User: What surface does this nanobody cover on its target, a ParB/Sulfiredoxin domain-containing protein from Chryseobacterium?

Target: MKKTSSIFKKNPEKHDYPAAKDYLELIYDEQKTAGIIKKLTEATTIYKKCKDVFRASELPLLPRENKYVQEDLQKIKKEIKISPILLVRGNNKLIIADGYHRMCASYHLNEDLELPCRLV

Starting binder: QVQLVESGGGLVQAGGSLRLSCAASGANSNLEIMTWFRQAPGKEREFVAAVGRNPSRKTYLPSVKGRFTISRDNAKNTVYLQMSSLKPEDTAVYYCGGALRLIGLHEDHFDYWGQGTQVTVSS

A model of the two together, with the target as the first chain:
């Protein structure tokens, strides 16, 4: 089984933060969203089991056949590293600000896989 | 169970304006999020804008920010896209979408889709 370090980049990519910002604007106002994004860029990378992140977020697992899950699975198969997950603490659940498809792909490989995350 | 019906598409000259509407009907049509996507010929469907149940919660594709305004009338279960300063690159079929849960902004995160309305911007 592939290990976390062979699957994931250590740090998020530049374009991951604008994507997270767009999503978070549907939850929080612009000022709070900007603060959250700043904290995510400054946070250290931590590790969480894939199944624990899914349980905390209460999001469904997309099937392996999903187009975007397949794209991430193909990257992993080709040894093209994928970005860490961006997480935000919500009032009563974990918010996945970026990386939902990458989480689904990782789960299909191994539900106990340690995901690199930034959590604020 | 939820049906989305778009209207308001058409032919418009560059620099012009157009207003799209999307009416939601059916049981549980109080969607957590409503969105507009567009698809130009030969291209993938592209996110344009989204608005939450709170109408002040909005986000936009960067290239349309400042030119397009999404709005939502919860009493009418209708979402609008006011398009201004239209460019030929805005030419596409525009699709209204909706979801019961806010998962994300990729097309597979939305549960319901309209049939689309054509917008053509002539130069």

Model: It covers a largely helical stretch from target D22 to D29, a loop around L59, and a patch containing N66, Y68, Y100 and H101. The binder's CDR2 lies against the first, while CDR3 reaches all three. Numbering is sequential along each chain. All structures and outcomes here are computed predictions, not measurements.

User: Does the binder mutation D108R, in CDR3, impair binding?

Model: Yes, predicted binding is severely impaired. D108 hydrogen-bonds to target N66 and H101 and rests against Y68. With arginine, the binder cannot be placed reliably. A long, positive side chain probably fits poorly among these polar partners.

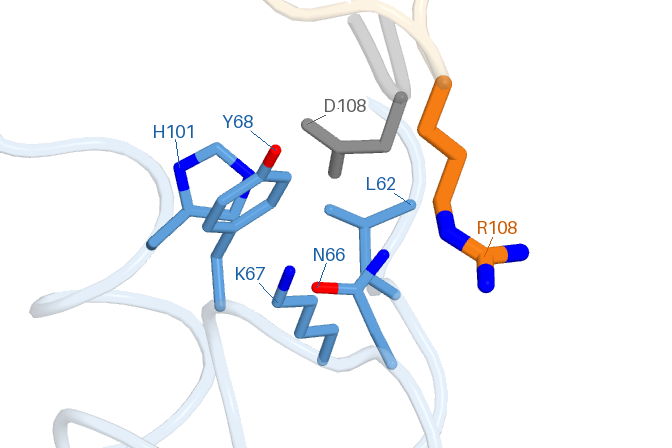
D108R near target N66, Y68 and H101, with the old side chain gray, the new one orange and target residues blue. Only one of the repeated predictions is pictured each time, with dashes for its possible hydrogen bonds; the discussion ignores those that don't recur across predictions.

User: In what direction, if any, does K58R in CDR2 move binding?

Model: Predicted binding stays about level. Either positive side chain only grazes target E25 and L26. The starting design remains the running best.

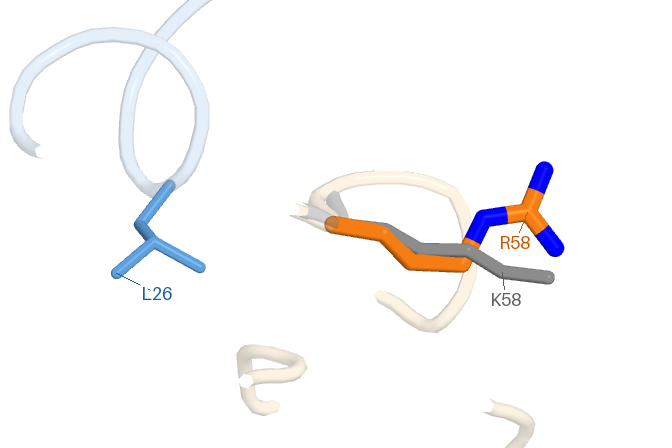
K58R beside target L26.

User: Does D108E disrupt association?

Model: Yes, modelled association weakens. Glutamate keeps the contacts with target Y68 and H101 but loses the hydrogen bond to N66. Binder E107 also leaves target Y68, and binder T59 loses its bond to the target's D22 backbone. The charge is unchanged, so length seems to matter.

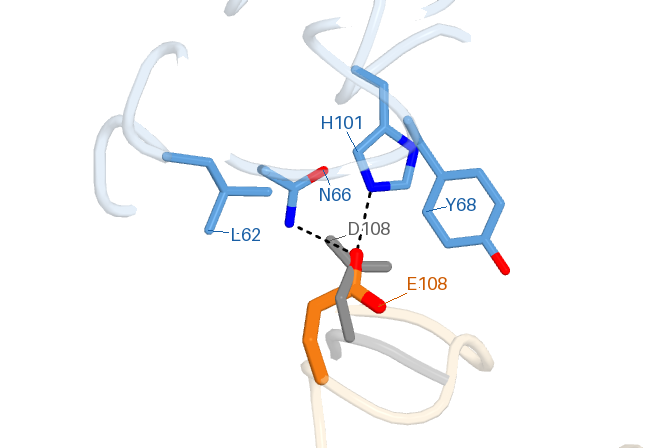
D108E near target N66, Y68 and H101.

User: Describe the consequence of H106F with E107D, both in CDR3.

Model: Improvement, as predicted. H106 touches target H101, whereas phenylalanine lies against both H101 and Y68. The shorter acid at 107 still contacts target Y68, adding a hydrogen bond to it and a salt bridge to K67, though binder I103 leaves target P60. Either mutation could be responsible, and both enter the running best.

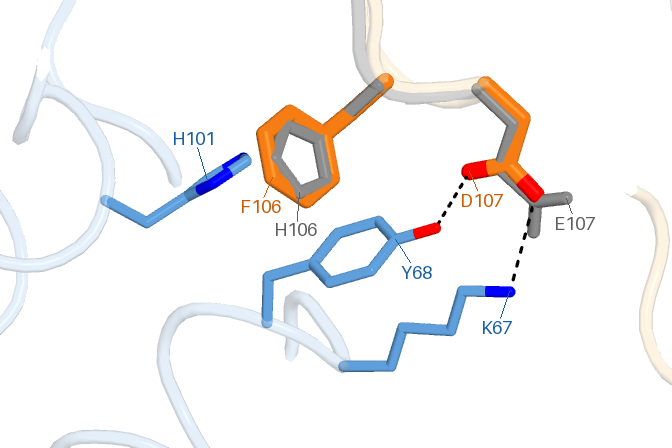
H106F and E107D near target K67, Y68 and H101.

User: Does F106R with D108E retain, exceed or fall short of the running best's binding?

Model: It falls far short in the prediction, which settles on no dependable arrangement. A charged chain replaces the ring against target Y68 and H101, and the acid bonded to target N66 lengthens. Their effects cannot be separated here.

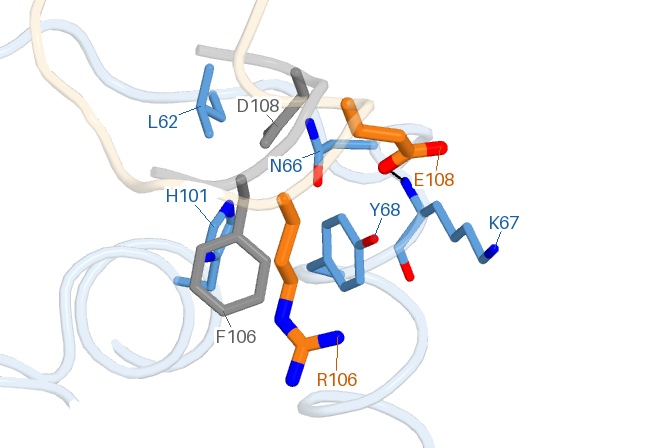
F106R and D108E near target N66, Y68 and H101.

User: Does I33V, in CDR1, lose or gain affinity?

Model: It gains predicted affinity. Both isoleucine and the smaller valine merely brush target L26, and binder L105 loses its contact with that residue, so the contacts do not explain the gain. I33V joins the running best.

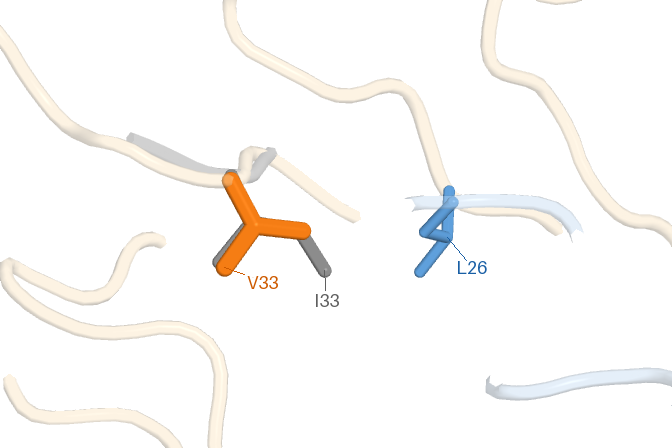
I33V beside target L26.

User: Does F106L impair binding?

Model: Yes, computed binding drops sharply. Leucine still touches target Y68 and H101, while binder I103 leaves target L59 and binder L105 regains target L26. A flat aromatic ring may suit the two target rings better than a branched chain does.

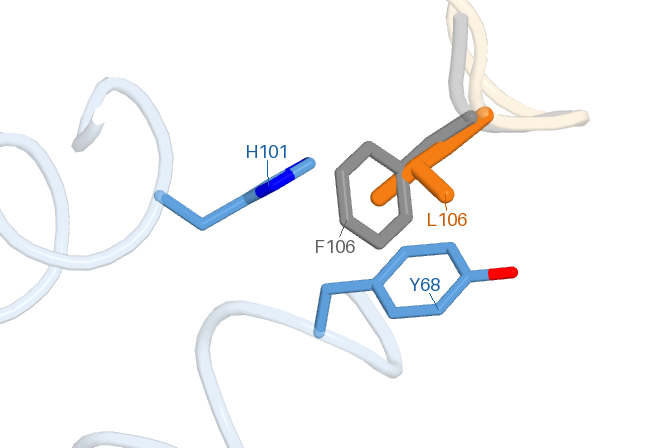
F106L beside target Y68 and H101.

User: Which way, if any, do G52E in CDR2 and L102F in CDR3 together move binding?

Model: Steeply downward in the prediction, with the binder's placement uncertain. G52 sits at the edge of target L26, while L102 nestles against target Y23, L26 and I27. Charge or extra bulk could upset this hydrophobic patch, but neither mutation is isolated.

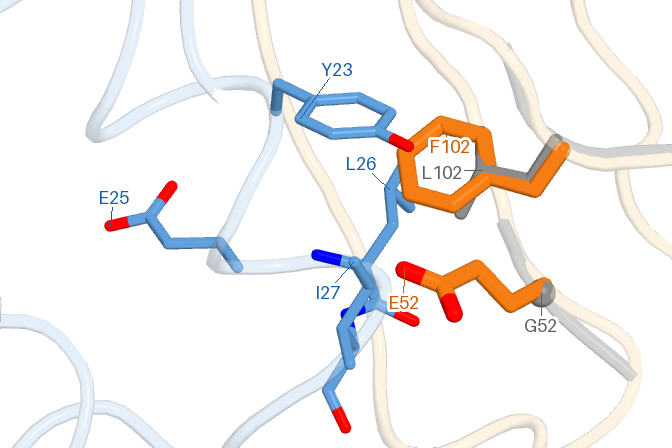
G52E and L102F laid onto the earlier design's pose, near target Y23, E25, L26 and I27.

User: Does T59D in CDR2, together with F106G, disrupt association?

Model: Yes, modelled association is badly disrupted, and no trustworthy complex emerges. T59 hydrogen-bonds to target E25 and the D22 backbone, so aspartate may be repelled by those acids. Glycine also removes the ring against target Y68 and H101. Either could account for the loss.

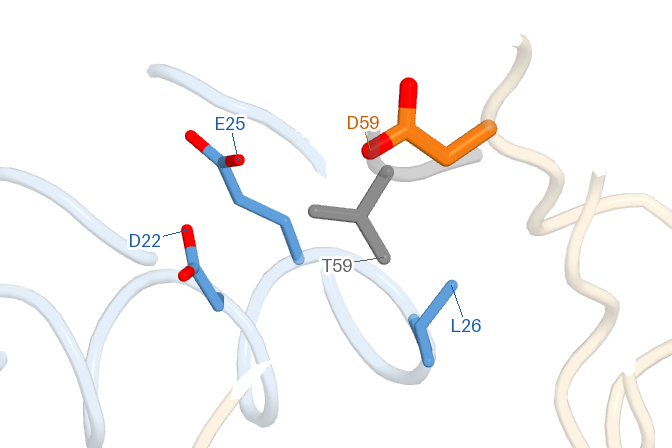
T59D near target D22, E25 and L26.

User: What follows from R101L with F106H, both in CDR3?

Model: Decline, by prediction. Binder R101 hydrogen-bonds to the backbone of target S57 and E58, despite the nearby positive K93. Leucine trades those bonds for contact with target P60, and binder I103 shifts from target L59 to P60. Histidine at 106 still touches target Y68 and H101. The lost bonds may matter, but so may the changed ring.

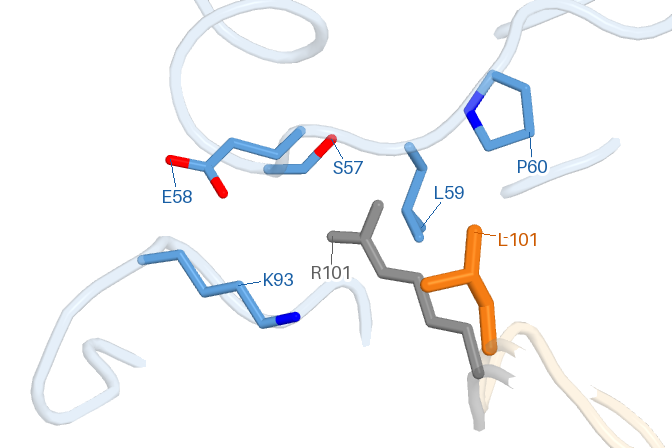
R101L near target S57, E58, P60 and K93.

User: Does D108E alone, on the present running best, retain, exceed or fall short of its binding?

Model: It is predicted to fall far short. Glutamate keeps the bonds to target N66 and H101 this time, but binder D107 loses its hold on target Y68, and binder H109 its bond to target H101. The longer side chain seems to unsettle its neighbours.

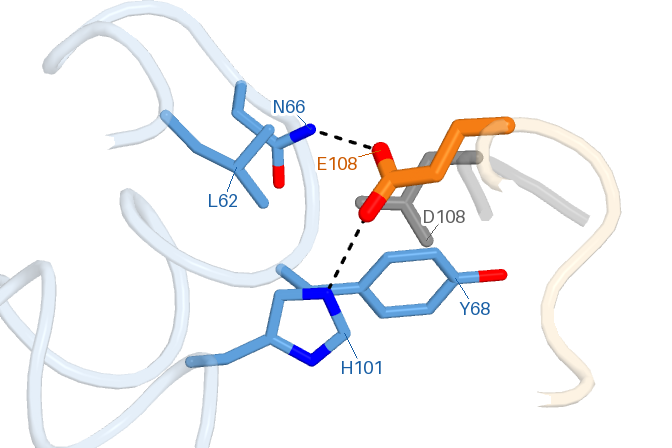
D108E among target L62, N66, Y68 and H101.

User: Does L102W with L105A, both in CDR3, lose or gain affinity?

Model: It loses much of its predicted affinity and has no reliable docking position. Tryptophan may crowd target Y23, L26 and I27, while alanine removes most of a side chain that lies against target D22 and Y23. This design alone cannot apportion the loss.

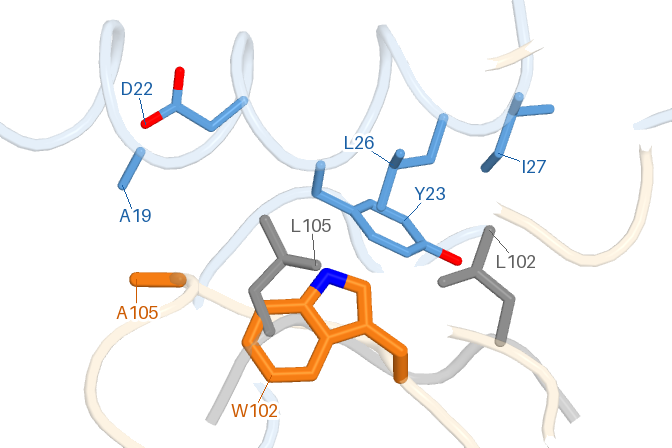
L102W and L105A near target D22, Y23, L26 and I27.

User: Does G104L, in CDR3, impair binding?

Model: Yes, predicted binding is impaired. Glycine hardly reaches target Y23, whereas leucine presses on target Y100 and H101. Despite added contacts elsewhere, binder H109 loses its packing on target Y100 and its bond to H101, and binder R57 its bond to the target's Y28 backbone. The loop may need glycine's small size or flexibility.

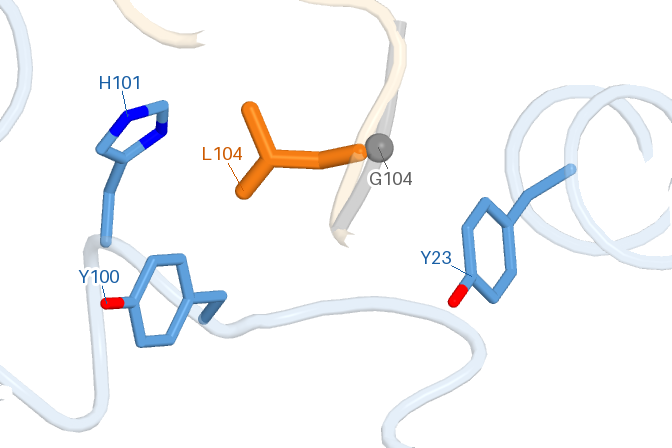
G104L near target Y23, Y100 and H101.

User: In what direction, if any, does K58R move binding on this running best?

Model: Neither; expected binding is about the same. Both residues again only skim target E25 and L26, and lysine stays.

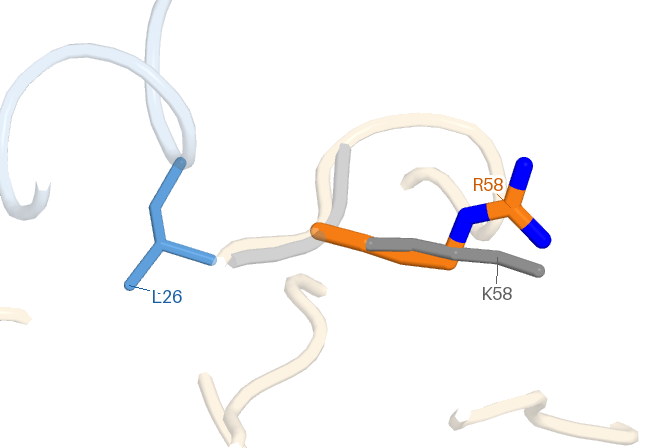
K58R next to target L26.

User: Does H109N, in CDR3, disrupt association?

Model: No, modelled association is promoted. Histidine rests on target Y100 and H101 and hydrogen-bonds to the latter, while the smaller asparagine scarcely meets either. The contacts do not account for the gain. H109N is carried into the running best.

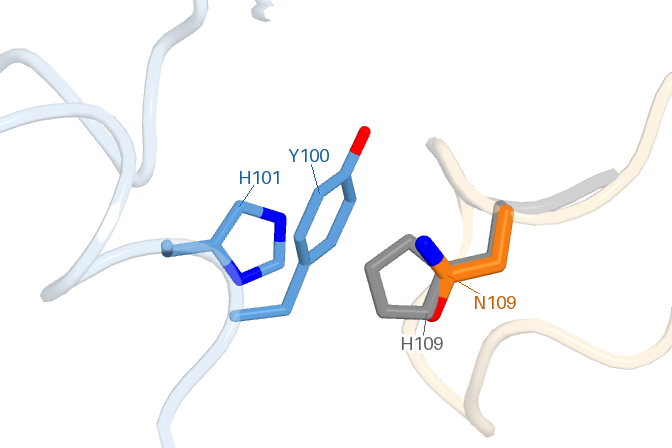
H109N beside target Y100 and H101.

User: What is the consequence of L105F?

Model: Decline, and a large one in the prediction. Phenylalanine keeps leucine's contacts with target D22 and Y23 and adds L26, which binder V33 now also touches. However, binder A50 leaves target L26, binder R57 leaves target I27, and binder T59 loses its bond to the target's D22 backbone. The ring plausibly pushes CDR2 aside.

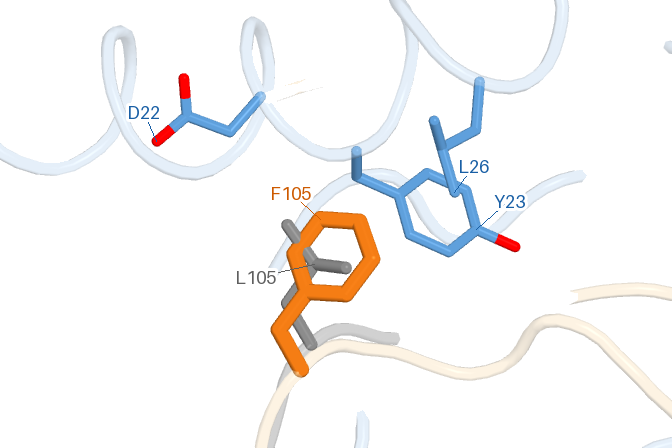
L105F near target D22, Y23 and L26.

User: Does L102W alone retain, exceed or fall short of the running best's binding?

Model: Its computed binding falls far short, with no convincing placement. Leucine fits against target Y23, L26 and I27, and its backbone hydrogen-bonds to Y23. Tryptophan is unfavorable even with binder L105 intact, which suggests there is little room for a large ring.

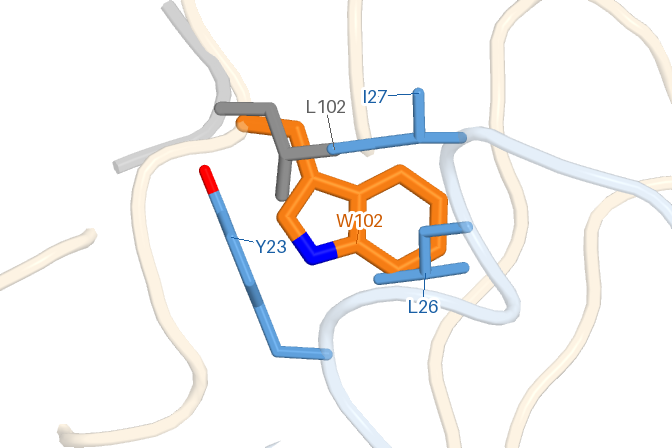
L102W laid onto the earlier design's pose, near target Y23, L26 and I27.

User: Which design is best overall?

Model: The one carrying I33V, H106F, E107D and H109N. Its predicted binding is far better than the starting design's, and its interface is modelled with confidence.

Final binder: QVQLVESGGGLVQAGGSLRLSCAASGANSNLEVMTWFRQAPGKEREFVAAVGRNPSRKTYLPSVKGRFTISRDNAKNTVYLQMSSLKPEDTAVYYCGGALRLIGLFDDNFDYWGQGTQVTVSS

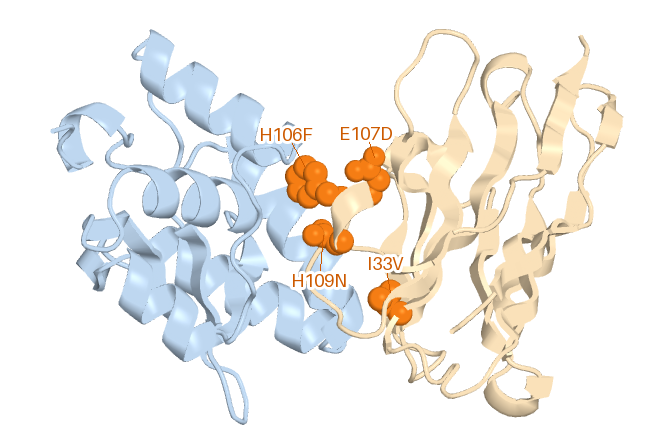
The whole final complex, with the target pale blue, the binder pale orange and the side chains changed by I33V, H106F, E107D and H109N as orange spheres.

User: What does this target want from a binder?

Model: Around target N66, Y68 and H101, the predictions favor an aromatic ring and two short acids: binder F106, D107 and D108. Around target Y23, they favor moderately sized hydrophobic side chains, binder L102 and L105. Binder T59 and R101 supply hydrogen bonds, though neither is changed alone. Binder A50 and R57 cover target L26, and binder I103 spans target L59 and Y100, with no alternatives tried.

The predictions also prefer the smaller V33 and N109 at the binder's margins, keep glycine at 104, and accept lysine or arginine at 58. They disfavor longer side chains at 108, leucine at 104 or 106, and large rings at 102 or 105. An added contact is no guarantee of better predicted binding, especially when neighbouring contacts are lost.